Engineer: The target is an ANTAR domain-containing protein from Myxococcia: MGASFESEPGRAGLSAGAGNEDGTPARAAGTASRPDYDRDLGVIEAITIVTRSCPNGGAIAVARQALEAIKTGGPEVLRQQAYFVLIAIRGWRGERARQVHRSLSRYLGLESDD

The starting antibody Fv, numbered sequentially along each chain, is: VH: QVQLQESGPGLVKPSETLSLTCTVSGGSIDSKYAFWGWIRQPPGKGLEWIGSIDRHGIISYNPSLKSRVTISVDTSKNQFSLKMNSMTAADTAVYYCAREDVLEDVDFDPVFLLTLAYWGQGTLVTVSS VL: QSALTQPPSVSGAPGQRVAISCTGSSANFGAGNYIHWYQQLPRTAPKLLIYGNNKRPSGVPDRFSGSQSGTSASLVITGLQPEDEADYFCQSFFFNPENSVFGTGTKVTVL

The predicted pose of the binder on its target:
Amino acid sequence: MGASFESEPGRAGLSAGAGNEDGTPARAAGTASRPDYDRDLGVIEAITIVTRSCPNGGAIAVARQALEAIKTGGPEVLRQQAYFVLIAIRGWRGERARQVHRSLSRYLGLESDD
Amino acid sequence: QVQLQESGPGLVKPSETLSLTCTVSGGSIDSKYAFWGWIRQPPGKGLEWIGSIDRHGIISYNPSLKSRVTISVDTSKNQFSLKMNSMTAADTAVYYCAREDVLEDVDFDPVFLLTLAYWGQGTLVTVSS
Amino acid sequence: QSALTQPPSVSGAPGQRVAISCTGSSANFGAGNYIHWYQQLPRTAPKLLIYGNNKRPSGVPDRFSGSQSGTSASLVITGLQPEDEADYFCQSFFFNPENSVFGTGTKVTVL
């Protein structure tokens, strides 16, 4: 029986109100792949995830250009490009979006800026 | 209402450095998502973006000018500045400072990052011996 | 970085329609690039007229409209008025400024 999991993005640990009714084997290991949205991403990993997961074509273009700029310019442009990507995704919502935003903000030292 | 005002010399000798300051009033230079930019316009000609800086010191320069341009911000004075080395007659222009704002689409599409909605009045800089 | 190409001038009588083209390369019109238009009245700073290819800021009359297709954009002024006599600049804008560029400018003359 379909235990209480959906194909939606996962969550950080248990939350209040997250009920489990479980007709399946224990779900600690071997469960459907479920992103760990509490893990902080590396900056290149975060930008790459924008190109794969963000629904906005403009934001994807910014992220792709950022990866190319970093490939050509090396670490000296990394902070600038991460910042452009962070701003470009400000309208992106969801657990993956929060993870990327948090990861880039922490890399940039901007956690108080939203 | 945000207002911007350029200040600096109107005359610069060839090979010397232009130094301009933009004073921001009616708002803070420490504004979220704003970039503070410099644009120039030779008399009777088009616009050329020089560069911009934000409150965190993230700088972008026009690649054709990058080797001789420095932009800086002083948040304590609510000002940002342009220095341009090795001036020539070709650099004679009206120099504008501007606030470059993010425009948000109603659908949260990141439409454009730099729209020049707030401009200073401009200052003519002549390069002449 | 090459400027976008605009006609140097266009003219029309009051009430007529004029169109200003703005053309460039595929790099100026890719995903993530958007076209802005600025109006510059004589001896004043430019003013944002159209953003995001076709959107008008508050206060800009609906006789101004923008469009983009392929590697070309167009500003159209209908019902031309004497106060529309100005220089008009397109800009291809991208979040990485190395990919942003202004057009060469078009003087609109009202006859």

Analyst: All structures and binding effects here are computed predictions, and none has been tested experimentally.

Engineer: What happens with heavy-chain Ile58Gln?

Analyst: This CDR-H2 isoleucine rests against the target's Gln80 and Tyr83. The variant scores below the parent, meaning the best design so far. Glutamine cannot be placed reliably, but a polar amide may cover the tyrosine ring less well than a hydrocarbon does.

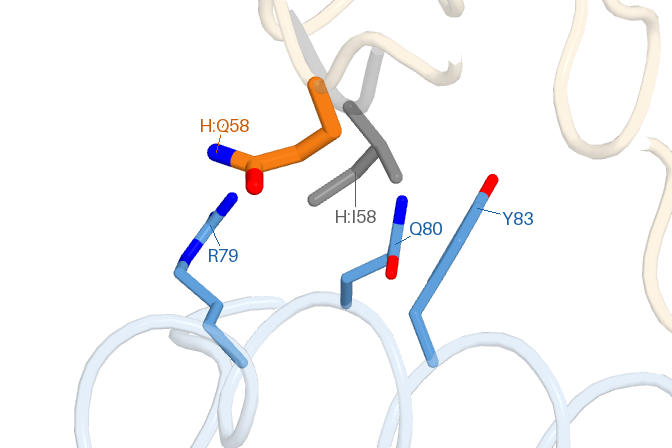
Heavy-chain Ile58Gln is overlaid on the parent's pose, with the old side chain gray, the new one orange, and target Arg79, Gln80 and Tyr83 blue. These views use one predicted model apiece and draw its polar contacts as dashes; the text counts only contacts that most of the models share.

Engineer: And heavy-chain Ser60His, in the same loop?

Analyst: The serine hydrogen-bonds to target Gln80. With histidine, the antibody is expected to be a weaker binder. Its new contacts are uncertain, though the ring may be too bulky to reproduce the serine's bond.

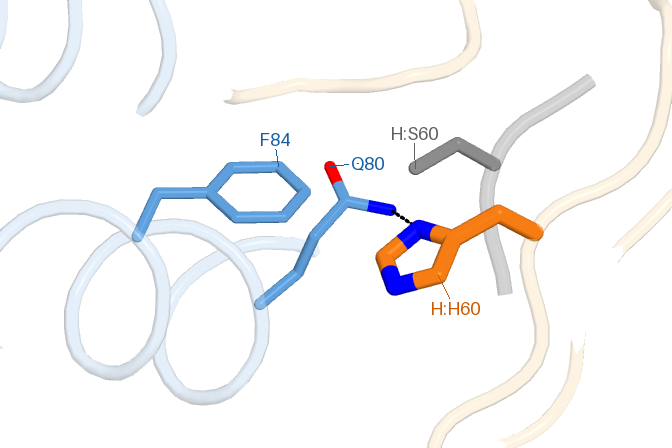
Heavy-chain Ser60His is shown beside target Gln80 and Phe84.

Engineer: What about heavy-chain Ser60Val?

Analyst: This replaces the same partner of target Gln80, and it also scores below the parent. The modelled arrangement is unreliable, but valine has no hydroxyl, so losing the hydrogen bond is a plausible cause.

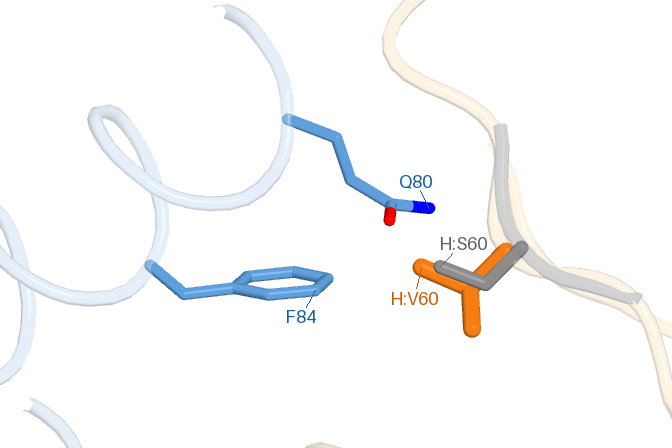
Heavy-chain Ser60Val is laid onto the parent's pose near target Gln80 and Phe84.

Engineer: How does light-chain Phe94Ile fare?

Analyst: That CDR-L3 ring lies against Ala61, Val62 and Gln65 on a target helix. The variant is expected to be a weaker binder. Where isoleucine settles is unclear; it stays hydrophobic but perhaps cannot span the surface that a broad ring covers.

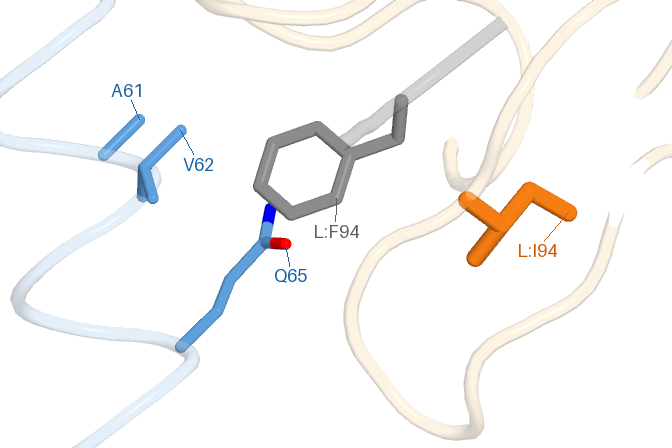
Light-chain Phe94Ile appears with target Ala61, Val62 and Gln65.

Engineer: What does heavy-chain Lys32His do?

Analyst: The lysine, in CDR-H1, donates a hydrogen bond to the backbone of target Asp113. Histidine scores below it. Without a dependable structure, I can only suggest that the shorter, mostly neutral side chain is less suited to reaching the target's acidic tail.

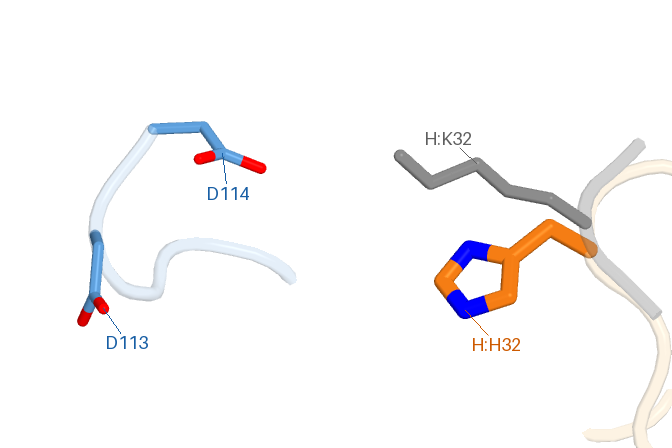
Heavy-chain Lys32His is drawn with target Asp113 and Asp114.

Engineer: And heavy-chain Asp109Glu?

Analyst: This CDR-H3 aspartate hydrogen-bonds to Asn56 in a target loop. The mutation is expected to give a weaker binder. Its geometry is unresolved, but since the charge is unchanged, the extra length may fit this spot poorly.

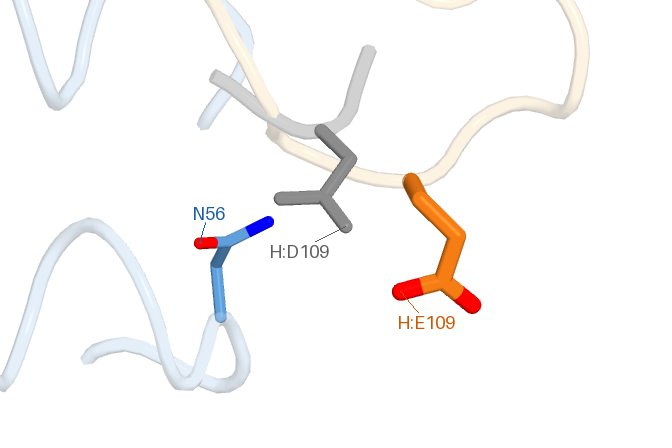
Heavy-chain Asp109Glu is superimposed on the parent's pose beside target Asn56.

Engineer: What comes of heavy-chain Ser60Ile?

Analyst: Again the serine bonded to target Gln80 is replaced, and the variant scores below the parent, with no trustworthy placement. Histidine, valine and isoleucine are all larger and all lack the hydroxyl, which suggests a preference for a small hydrogen-bonding group. The starting design remains the parent.

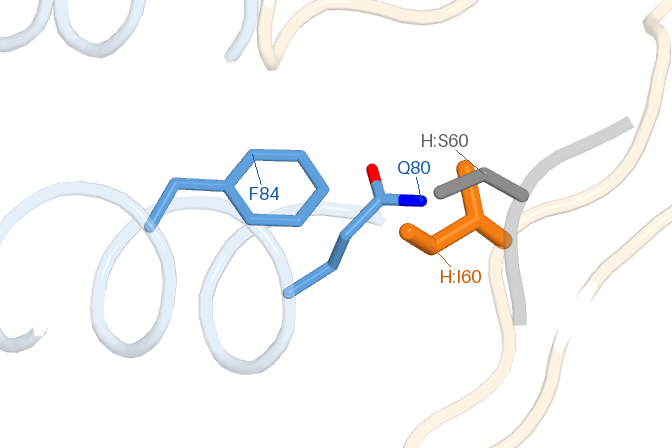
Heavy-chain Ser60Ile is shown with target Gln80 and Phe84.

Engineer: How about light-chain Phe95Val?

Analyst: This CDR-L3 phenylalanine contacts target Val62 and Ile87. The variant scores far above the parent and takes its place. Valine keeps those partners and adds target Phe84, while heavy-chain Tyr33 loses touch with target Ile87. A compact hydrophobic group probably nestles among these helical residues more easily than the ring does.

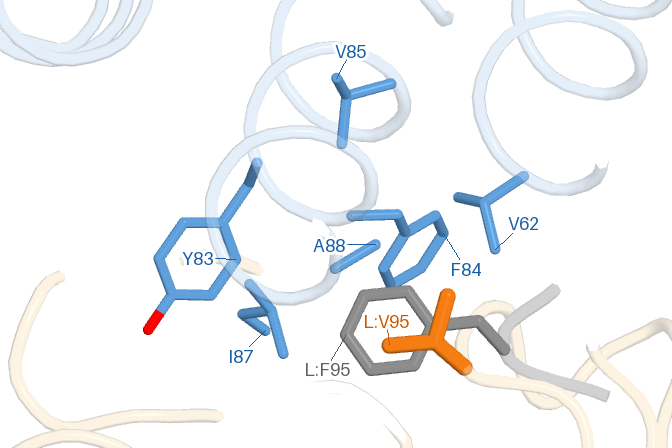
Light-chain Phe95Val appears among target residues including Val62, Phe84 and Ile87.

Engineer: On that new parent, what does heavy-chain Phe35Lys do?

Analyst: The CDR-H1 phenylalanine sits against target Tyr83, Phe84 and Ile87. This variant is expected to be a much weaker binder. Lysine's position is uncertain, but it would likely bury a charge against a hydrophobic patch while giving up aromatic packing.

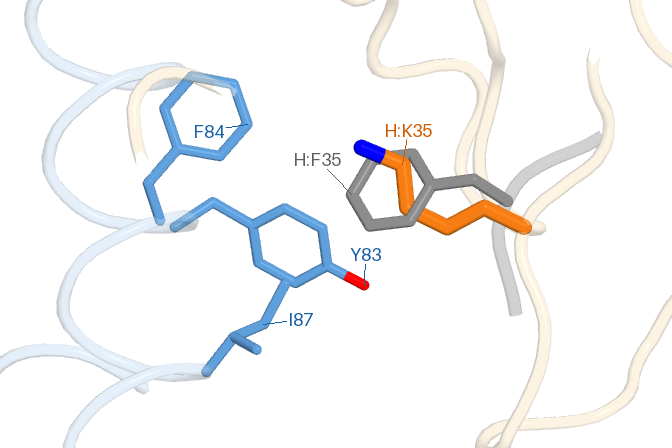
Heavy-chain Phe35Lys is overlaid on the parent's pose with target Tyr83, Phe84 and Ile87.

Engineer: And heavy-chain Val111Pro?

Analyst: This CDR-H3 valine only grazes target Ala88. Proline scores above it, so the mutation is carried forward. The proline brushes target Ala88, Arg90 and Gly91, and the antibody shifts on the target. Heavy-chain Glu104 gains a salt bridge to target Arg90, and heavy-chain Asp109 settles against target Asn56 and hydrogen-bonds to the backbone of target Gly57. Meanwhile, heavy-chain Tyr33 and Phe35 lose contact with target Arg90 and Ile87, respectively. Proline restricts the backbone, so the benefit may come from reshaping the loop.

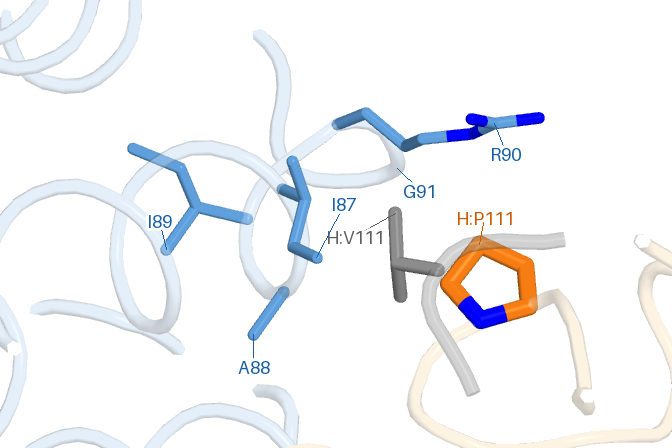
Heavy-chain Val111Pro is drawn beside the target stretch from Ile87 to Gly91.

Engineer: What happens with light-chain Val95Ser?

Analyst: The valine is nestled against target Val62, Phe84 and Ile87. The serine variant is expected to be a weaker binder, so valine stays. Serine only skims target Val62 and Phe84 and no longer reaches Ile87. It seems too small and polar for a site where phenylalanine seems too large.

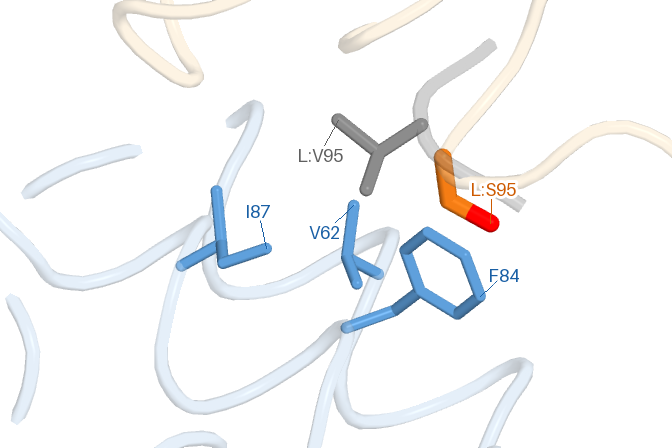
Light-chain Val95Ser is shown with target Val62, Phe84 and Ile87.

Engineer: What about heavy-chain Phe108Pro?

Analyst: In the current parent, this CDR-H3 phenylalanine has no consistent contact with the target. The variant scores far above the parent and replaces it. Proline makes no lasting contact either. Elsewhere, heavy-chain Tyr33 regains target Arg90, and heavy-chain Phe35 gains packing against target Phe84 and Ile87, while the recently acquired contacts of heavy-chain Glu104 and Asp109 disappear. The effect looks indirect: a stiffer loop may help seat the CDR-H1 rings, although the contacts alone do not explain so large a gain.

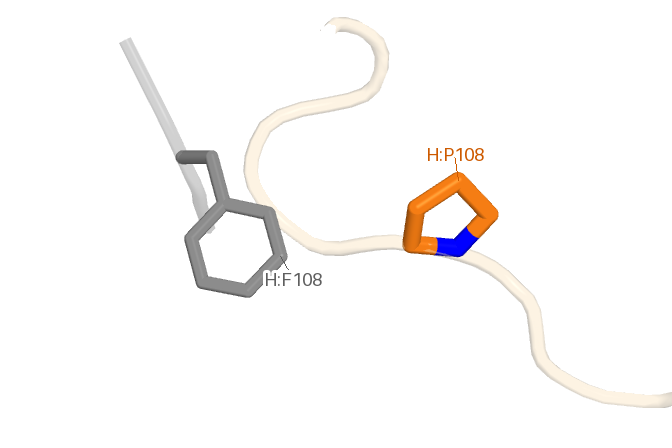
Heavy-chain Phe108Pro is shown with the earlier binder laid onto the new pose and no target residue near enough to draw.

Engineer: How does heavy-chain Tyr33Phe compare?

Analyst: The CDR-H1 tyrosine leans on target Arg90. The variant scores about level with the parent, which is retained. The binding pose shifts, and phenylalanine touches target Tyr83 and Ile87 as well as Arg90. The hydroxyl appears dispensable, and the added contacts bring no clear benefit.

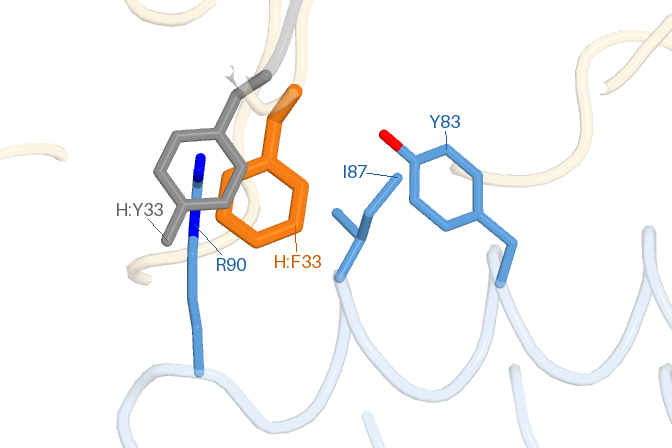
Heavy-chain Tyr33Phe appears with target Tyr83, Ile87 and Arg90, with the parent laid onto the new pose.

Engineer: And heavy-chain His56Ser?

Analyst: This CDR-H2 histidine rests on target Leu110. Predicted binding is essentially unchanged, and the parent stays. Serine contacts target Tyr83 and makes a backbone hydrogen bond to target Arg79, while heavy-chain Arg55 picks up target Tyr83 and Leu110. In exchange, target Tyr83 loses its hydrogen bond with heavy-chain Asp54 and its packing with heavy-chain Ile58, and target Gln80 loses its bond to the heavy-chain Ile59 backbone. The gains and losses plausibly cancel.

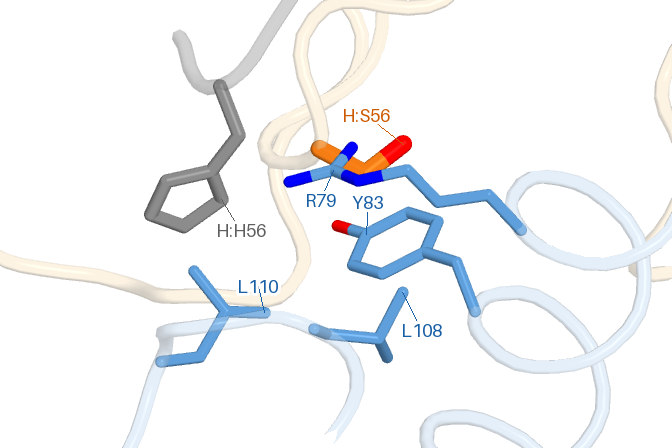
Heavy-chain His56Ser is drawn with target Arg79, Tyr83, Leu108 and Leu110.

Engineer: What does heavy-chain Pro110Lys do?

Analyst: This CDR-H3 proline makes only glancing contact with target Asn56. The variant is expected to be a far weaker binder. Lysine touches that asparagine just as lightly, but heavy-chain Phe112 trades target Gly58 for Arg90, and light-chain Phe94 loses target Ala61. The proline probably matters by holding the loop in shape.

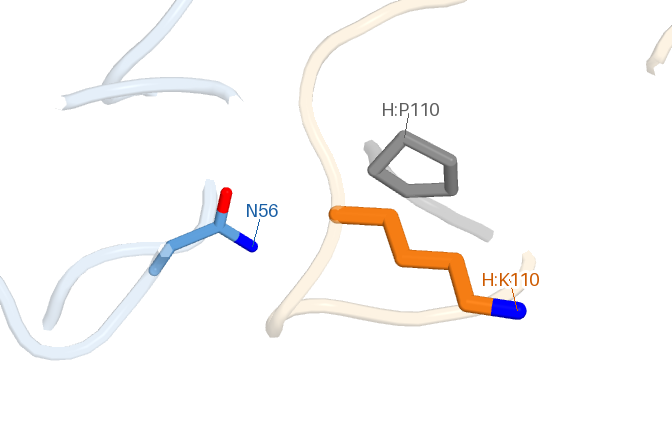
Heavy-chain Pro110Lys is shown next to target Asn56.

Engineer: Which design comes out best overall?

Analyst: The one carrying light-chain Phe95Val with heavy-chain Val111Pro and Phe108Pro. It scores far above the start, and its interface is predicted with confidence. Its sequence is: VH: QVQLQESGPGLVKPSETLSLTCTVSGGSIDSKYAFWGWIRQPPGKGLEWIGSIDRHGIISYNPSLKSRVTISVDTSKNQFSLKMNSMTAADTAVYYCAREDVLEDVDPDPPFLLTLAYWGQGTLVTVSS VL: QSALTQPPSVSGAPGQRVAISCTGSSANFGAGNYIHWYQQLPRTAPKLLIYGNNKRPSGVPDRFSGSQSGTSASLVITGLQPEDEADYFCQSFFVNPENSVFGTGTKVTVL

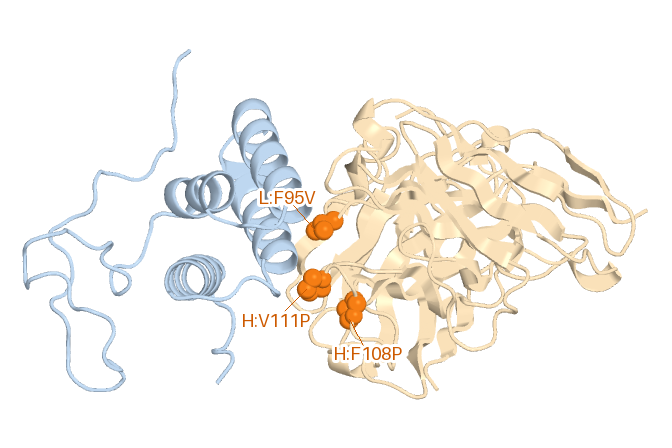
The whole final complex has the target in pale blue, the binder in pale orange, and the side chains that differ from the start as orange spheres.

Engineer: So what does this target want from a binder?

Analyst: The predictions favor well-fitted hydrophobic cover for its helices. Aromatic heavy-chain Phe35 meets target Tyr83, Phe84 and Ile87, flanked by aliphatic heavy-chain Ile58, while heavy-chain Phe112 covers target Gly58, Ile87 and Ala88. Around target Val62, they favor a ring at light-chain position 94 and a compact valine at 95.

They also favor the small hydroxyl of heavy-chain Ser60 facing target Gln80, and prolines at heavy-chain positions 108, 110 and 111, probably for loop shape. In the final model, heavy-chain Pro111 also lies against target Arg90 and Gly91, with a backbone hydrogen bond to the arginine. Heavy-chain positions 33 and 56 tolerate phenylalanine and serine, respectively.

The changes to avoid, by these predictions, are polar or charged replacements at the hydrophobic contacts, bulkier residues at heavy-chain position 60, and the heavy-chain mutations Lys32His, Asp109Glu and especially Pro110Lys.